A glutamate near the end of an acidic helix was the most distinctive residue of this site, paired in the starting model with both a lysine and an arginine of the binder. The target was an acyl carrier protein from Streptomyces bohaiensis, and the binder was a nanobody (VHH).

Target sequence: MNDQHAAATAGPSEDERAVQDWVLERLAAHLEVPVEQLPEDAVFTEVGLSSIRAVELVTEIEEQYDLELSPVLLYDHPSVLEVARRVTEARRGVAAGADG

Starting binder: EVQLVESGGGLVQTGGSLRLSCTASGSVLLFKLIGWYRQVPGTQYELVAGIYNPKLILYEDSVKGRFTISRDNAKNTLYLQMNSLKPEDTGMYYCAGRPRGKRRKSWGQGTQVTVSS

Modelled complex:
């Protein structure tokens, strides 16, 4: 990964926003609430998503975007935005091909 | 196309035990997440126990302390030991997971678990 962890800029990119919206909709489905009731950057544990449901959501994301995410994500109490950033980074790596 | 075949379901009284088995036609290590789903008719499938490869084991709250998921890599078999069964555990149990490099989950045929009072 690039050194983008220290980026100070606000807001997700257009690609990240699309992923964020999709993830938020899936999160709402798992919680059985309307998506409009969730914060746009919902933190999974704070909105009541159990650990097993979070793993299930991550695998749905991997299936949707045909990628593999680091299992470390599951230990960091992720938010919708953080997941969207990681998905977007993974997709850019796949689309750009390998440097090595 | 990894195939999954469940067995071990049946009728048991409240407080009883069952051991479900799921044999894969390939290595169970090919799944990033593999686990046991249950369905009560008319509801969504619920992941009740899962192994997130290689070592993270997860349970739905309602089964913690009663169910134990495990695998035998040499036999390519996933197990669910179900103890202290309750009538609300009744349902069709499926072994399922998404093999690495595949978009869709592989599902077994299901095995019925019925817990009588």
């Amino acid at each position: 990964m690039n050194d983008q962890h220290a980026a100070a800029t606000a807001g997700p990119s257009e690609d990240e926003r699309a992923v964020q919206d999709w993830v938020l909709e899936r999160l709402a489905a798992h919680l059985e609430v309307p998506v409009e009731q969730l914060p746009e950057d919902a933190v999974f544990t704070e909105v009541g998503l159990s650990s097993i449901r979070a793993v299930e959501l991550v695998t749905e994301i991997e299936e949707q975007y045909d990628l593999e995410l680091s299992p470390v994500l599951l230990y960091d109490h992720p938010s919708v935005l953080e997941v969207a950033r990681r998905v977007t980074e993974a997709r850019r790596g796949v689309a750009a091909g390998a440097d090595g | 196309e990894v195939q999954l075949v469940e067995s071990g379901g049946g009728l048991v009284q409240t407080g009883g035990s069952l051991r479900l088995s799921c044999t894969a036609s390939g290595s169970v290590l090919l799944f990033k997440l593999i686990g046991w789903y249950r369905q009560v008719p008319g509801t969504q499938y619920e992941l009740v126990a899962g192994i997130y490869n290689p070592k993270l084991i997860l349970y739905e709250d309602s089964v913690k302390g009663r169910f134990t998921i495990s695998r035998d890599n040499a036999k390519n078999t996933l197990y669910l030991q179900m103890n202290s069964l309750k009538p609300e555990d009744t349902g069709m149990y499926y072994c399922a997971g998404r093999p690495r490099g595949k978009r869709r989950k592989s599902w077994g045929q299901g095995t019925q678990v019925t817990v009588s009072s």

All structures and outcomes here were computed, with each design judged at its predicted interface, and none was measured. Numbering runs sequentially along each chain, without an antibody scheme. Mutations were made in the binder, and each trial was compared with the parent, the best design up to that point.

## Trial 1: R100D

R100, in CDR3, formed a salt bridge with target E68. For this binder, R100D was predicted to hinder binding. The variant had no reliable pose, perhaps because the aspartate put a negative charge near an acidic loop.

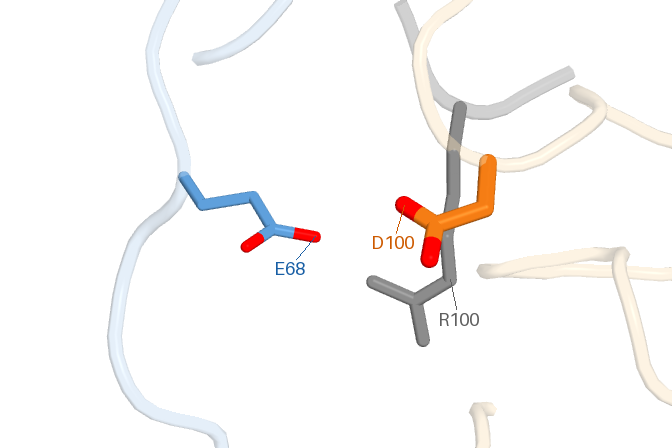
R100D beside target E68, with the old side chain gray, the new one orange and target residues blue. Dashes in these pictures mark polar contacts in a single prediction; the discussion ignores those that don't recur across predictions.

## Trial 2: Y52Q

Y52, in CDR2, lay against target V55, P71 and L74. Against the parent, Y52Q came out worse in predicted binding. No convincing complex emerged, and a polar glutamine probably could not replace the ring on this hydrophobic patch.

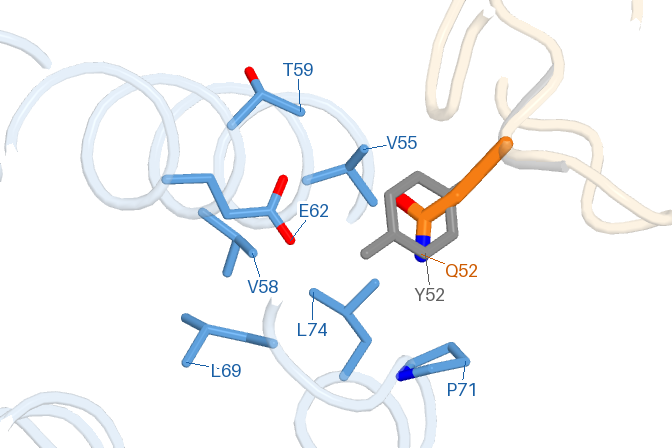
Y52Q overlaid on the parent's pose, near target V55, P71 and L74.

## Trial 3: R103P

R103, in CDR3, only grazed target E63. Per the model, binding after R103P moved neither up nor down. Proline made no lasting contact, while binder L58 picked up target S51. The arginine apparently contributed little in this parent, which was kept.

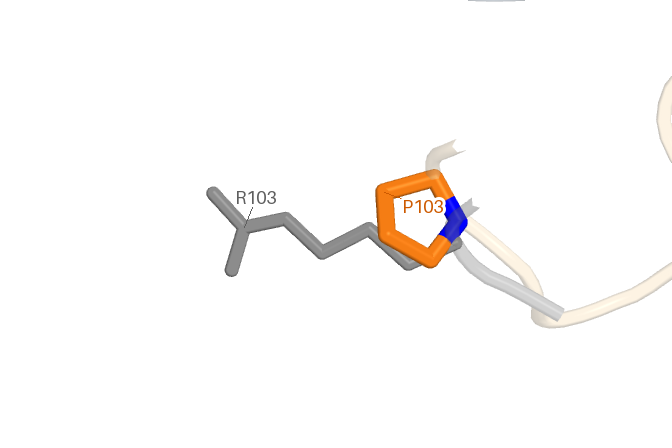
R103P, with the old binder overlaid on the new pose and no target residue near enough to draw.

## Trial 4: Y52S

Y52S put a small polar residue in place of the ring covering target V55, P71 and L74. With this mutation, predicted affinity slipped. The pose was uncertain, and serine was likely too short and polar to cover the patch.

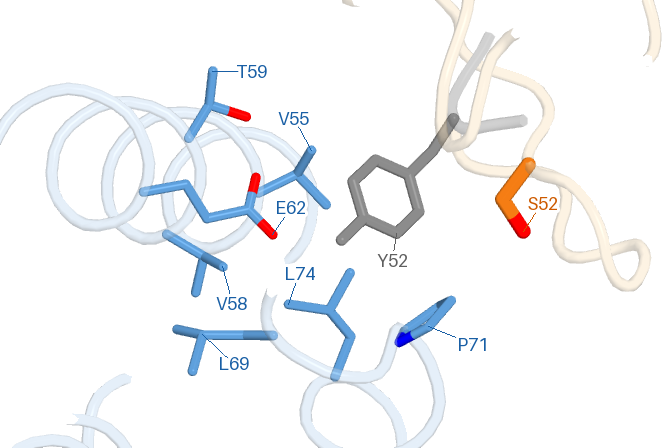
Y52S near target V55, P71 and L74.

## Trial 5: L33S

L33, in CDR1, rested on V55 and T59 of the target helix. Introducing L33S was expected to weaken binding. The model could not place the variant with confidence, which suggested that the leucine's nonpolar contact helped seat the binder.

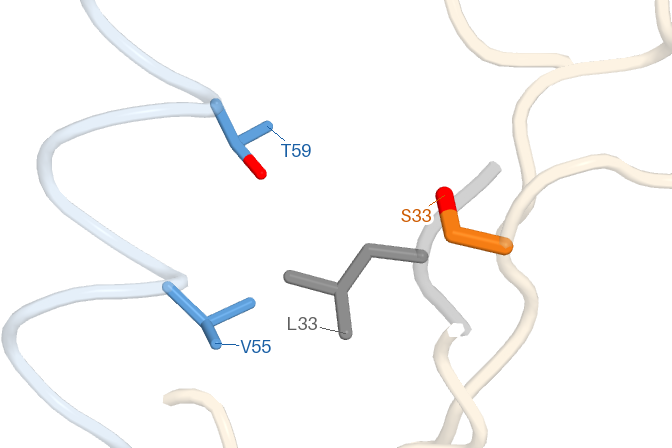
L33S beside target V55 and T59.

## Trial 6: R100F

R100F replaced the arginine paired with target E68 by an uncharged ring. For this binder, it was predicted to be binding-neutral, and the parent stayed.

Phenylalanine only brushed E68, and binder E46 and E60 lost their salt bridges to target R53. Binder L47 gained a backbone hydrogen bond to target E56, and binder L58 reached target S51, possibly offsetting the losses.

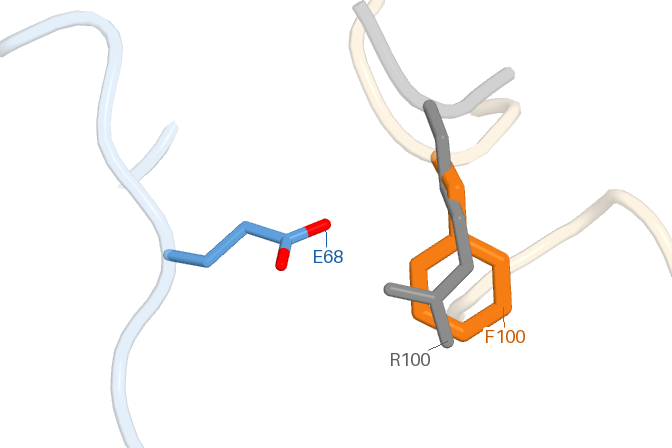
R100F beside target E68.

## Trial 7: I34L

I34, in CDR1, had no consistent contact with the target. Compared with the parent, I34L gave better predicted binding and was carried forward.

Leucine made no consistent contact either. Binder L58 gained packing on target S51, and binder L56 left target Y75. These changes did not explain the gain, since the S51 contact had also appeared in neutral trials. An indirect effect on neighboring L33 was possible.

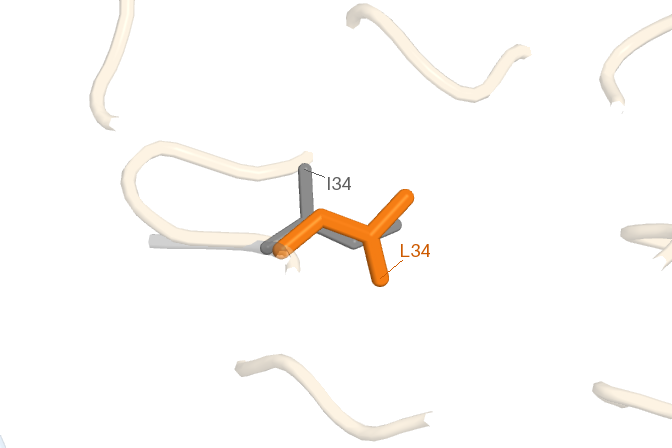
I34L, with no target residue near enough to draw.

## Trial 8: R103T

In the I34L parent, R103 lay against target D66. Per the model, binding after R103T moved downward, and no dependable pose remained. The long, positive side chain may have mattered more now that it sat by an aspartate.

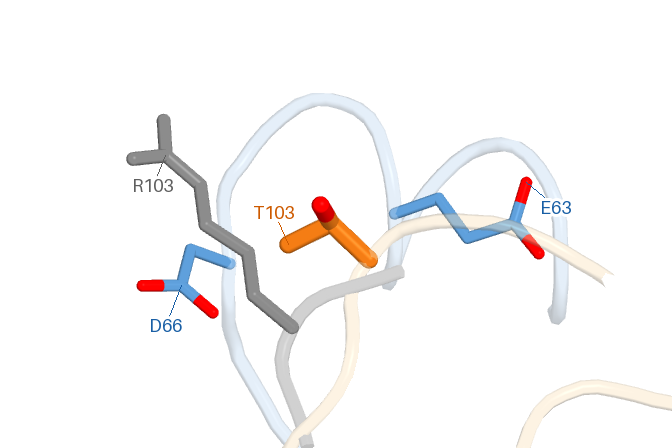
R103T near target E63 and D66.

## Trial 9: L33Y

L33Y put a larger, aromatic residue where leucine met target V55 and T59. Predicted affinity fell sharply, and the complex was poorly defined. With serine also disfavored, the position seemed to need a medium-sized nonpolar side chain.

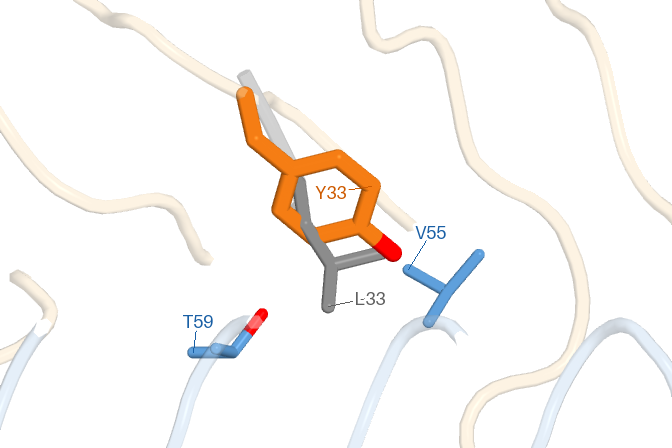
L33Y beside target V55 and T59.

## Trial 10: R98V

R98, in CDR3, packed against target E62, formed a salt bridge with it and hydrogen-bonded to the backbone of target L67. Introducing R98V was expected to weaken binding.

Valine only packed against target E63. Binder K32 moved its hydrogen bond from the backbone of target L69 to that of L67, and binder L47 lost a backbone hydrogen bond to target R53. The likely cost was the missing charge and reach.

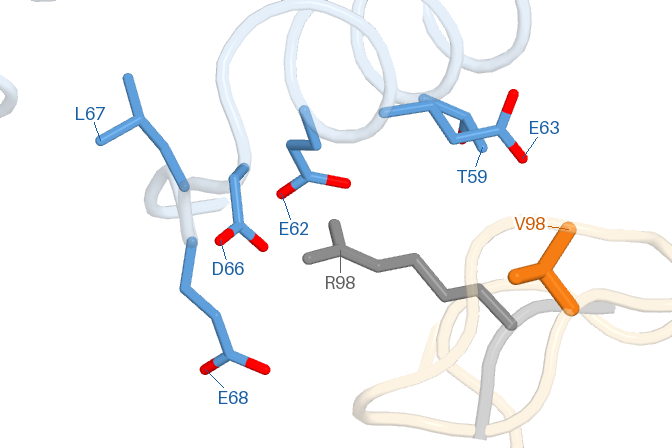
R98V near target E62, E63, D66 and L67.

## Trial 11: Y52G

Y52G removed the whole side chain that covered target V55, P71 and L74. For this binder, it was predicted to hinder binding severely, and no reliable pose was found. All three replacements pointed to a need for a large hydrophobic surface here, though glycine may also have loosened CDR2.

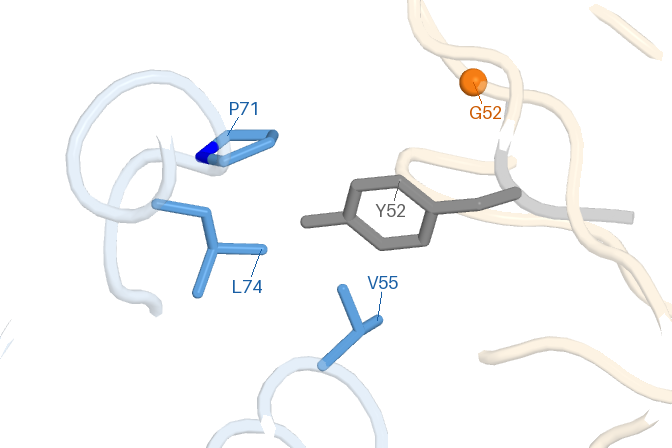
Y52G near target V55, P71 and L74.

## Trial 12: R98K

R98K kept the positive charge of the residue that engaged target E62 and the L67 backbone. Against the parent, its predicted binding was worse. The model did not settle on a pose. Charge alone seemed insufficient, probably because arginine's broad guanidinium group can bond to a carboxylate and a backbone carbonyl together.

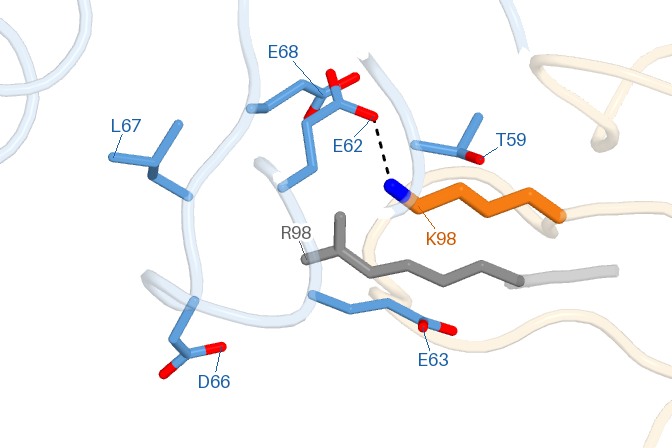
R98K near target E62, E63, D66 and L67.

## Trial 13: K105R

K105, in CDR3, held target E63 through a salt bridge and a backbone hydrogen bond. Per the model, binding after K105R moved strongly upward, and I34L/K105R became the parent.

Arginine kept both links and added a salt bridge to target E56. Binder Y37 now packed against and hydrogen-bonded to E56 as well, and binder R98 gained a hydrogen bond to the backbone of target E62. Binder L47 lost its backbone bond to target R53. The longer side chain apparently spanned two glutamates two helical turns apart, where lysine had reached only one.

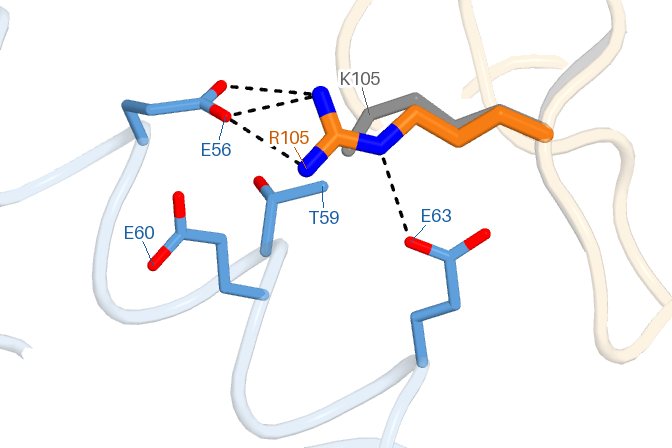
K105R near target E56, T59, E60 and E63.

## Trial 14: R103T

R103 still lay against target D66 in the new parent. With R103T, predicted affinity slipped. Threonine kept the packing, but binder R98 lost the salt bridge it made to D66 in this parent. R103 may therefore have helped organize CDR3 around that aspartate.

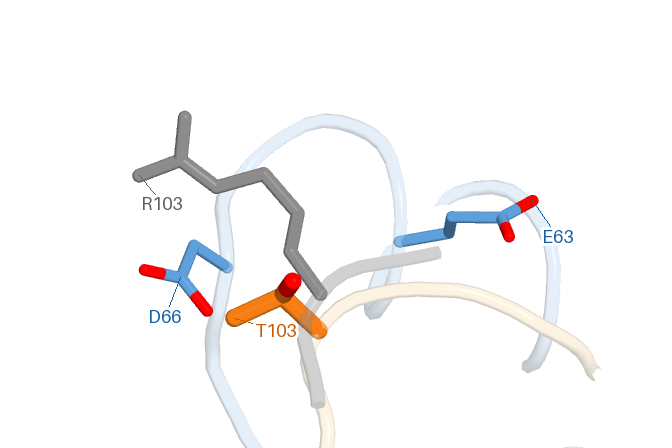
R103T near target E63 and D66.

## Trial 15: R105T

R105 bridged target E56 and E63 and also made a backbone hydrogen bond to E63. Introducing R105T was expected to weaken binding greatly.

Threonine hydrogen-bonded to E63 and kept the backbone link, but both salt bridges vanished. Binder Y37 and R98 lost their hydrogen bonds to target E56 and the E62 backbone, and binder K32 lost a salt bridge to target E68. New backbone bonds from binder L47 to target R53 and E56 did not compensate. R105 appeared to support a wider polar network.

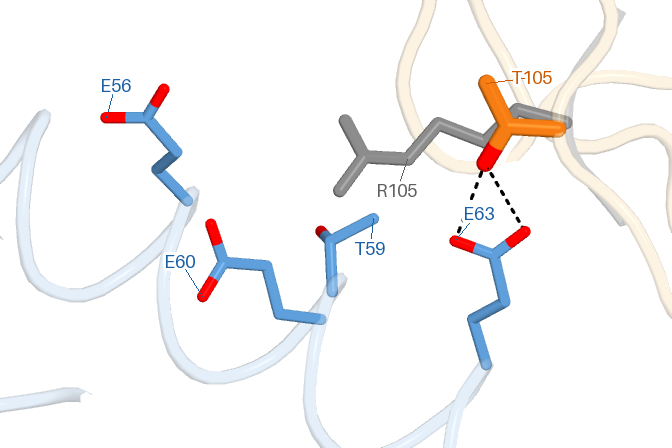
R105T near target E56, T59, E60 and E63.

## Trial 16: V28I

V28, in CDR1, made no lasting contact with the target. For this binder, V28I was predicted to be binding-neutral, and the parent was kept. Isoleucine also stayed clear of the target, so its extra carbon presumably had little to act on.

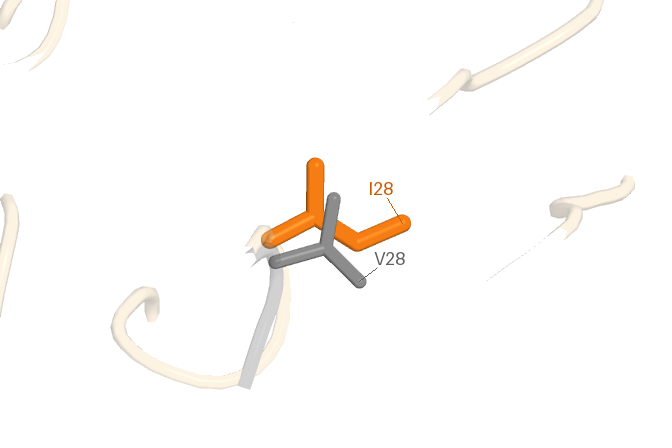
V28I, with no target residue near enough to draw.

## Trial 17: R98V

In this parent, R98 hydrogen-bonded to the backbone of target E62 and L67, packed against E62 and E63, and formed a salt bridge with D66. By comparison, R98V came out far worse in predicted binding.

Valine only grazed target T59. Binder K32 lost its bond to the target L69 backbone and binder L33 came off T59, although binder R103 gained packing on target L67. The penalty was larger than in trial 10, plausibly because the arginine now did more.

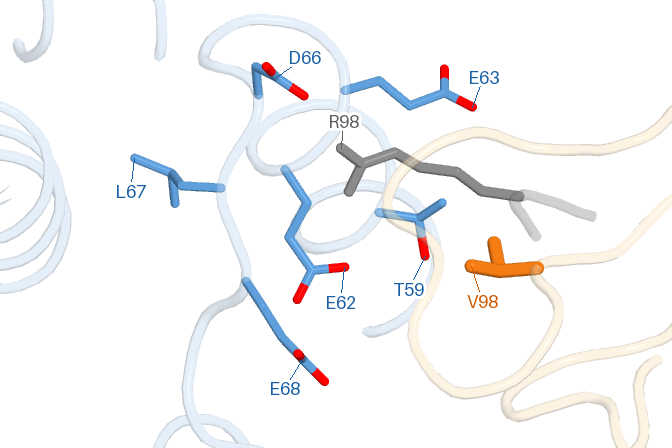
R98V near target T59, E62, E63, D66 and L67.

## Trial 18: R100F

R100 no longer had a consistent target contact in this parent. Per the model, binding after R100F moved steeply downward. Phenylalanine just brushed target E68, as it had in the neutral trial 6, so the contacts did not explain the loss. The same mutation could evidently fare differently in a different parent.

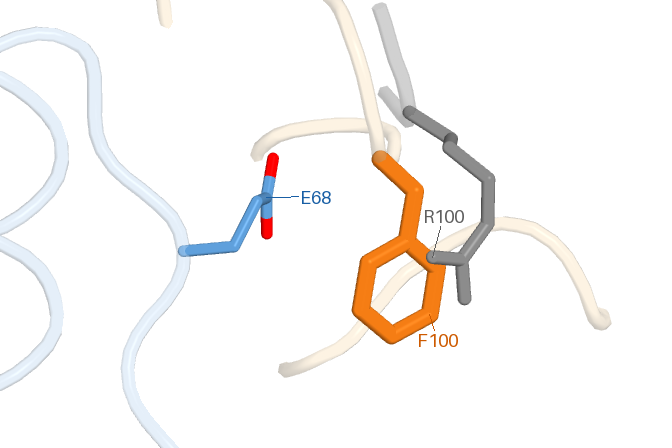
R100F beside target E68.

## The best design

The best design was I34L/K105R. It was predicted to bind far better than the start, with moderate confidence in the modelled interface.

Final binder: EVQLVESGGGLVQTGGSLRLSCTASGSVLLFKLLGWYRQVPGTQYELVAGIYNPKLILYEDSVKGRFTISRDNAKNTLYLQMNSLKPEDTGMYYCAGRPRGKRRRSWGQGTQVTVSS

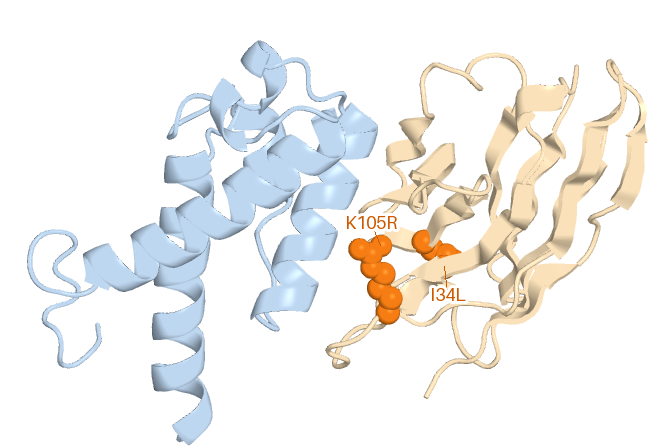
The final complex, with the target pale blue, the binder pale orange and the side chains changed by I34L/K105R as orange spheres.

## What the target wanted

The predictions favored long, positive side chains along the target's acidic stretch. Binder R105 spanned target E56 and E63, and binder R98 engaged target D66 and the backbone of E62 and L67. Arginine outperformed lysine at both positions, and short, uncharged replacements were costly. Once I34L and K105R were in place, the predictions also favored keeping R103 and R100, although R100 had no consistent contact.

On the hydrophobic patch, they favored the large ring of binder Y52 over target V55, P71 and L74, and the medium-sized binder L33 on target V55 and T59. Just behind that contact, leucine was preferred to isoleucine at binder position 34.

Other contacts were never tested by mutation. Binder K32 paired with target E62 and E68, binder Y37 bonded to target E56, binder L47 and L58 covered target I52, and binder E60 paired with target R53.

The predictions argued against small or polar residues at binder position 52, serine or tyrosine at 33, and an acid at 100. They also cautioned against assuming that a mutation neutral in one parent would stay neutral in the next.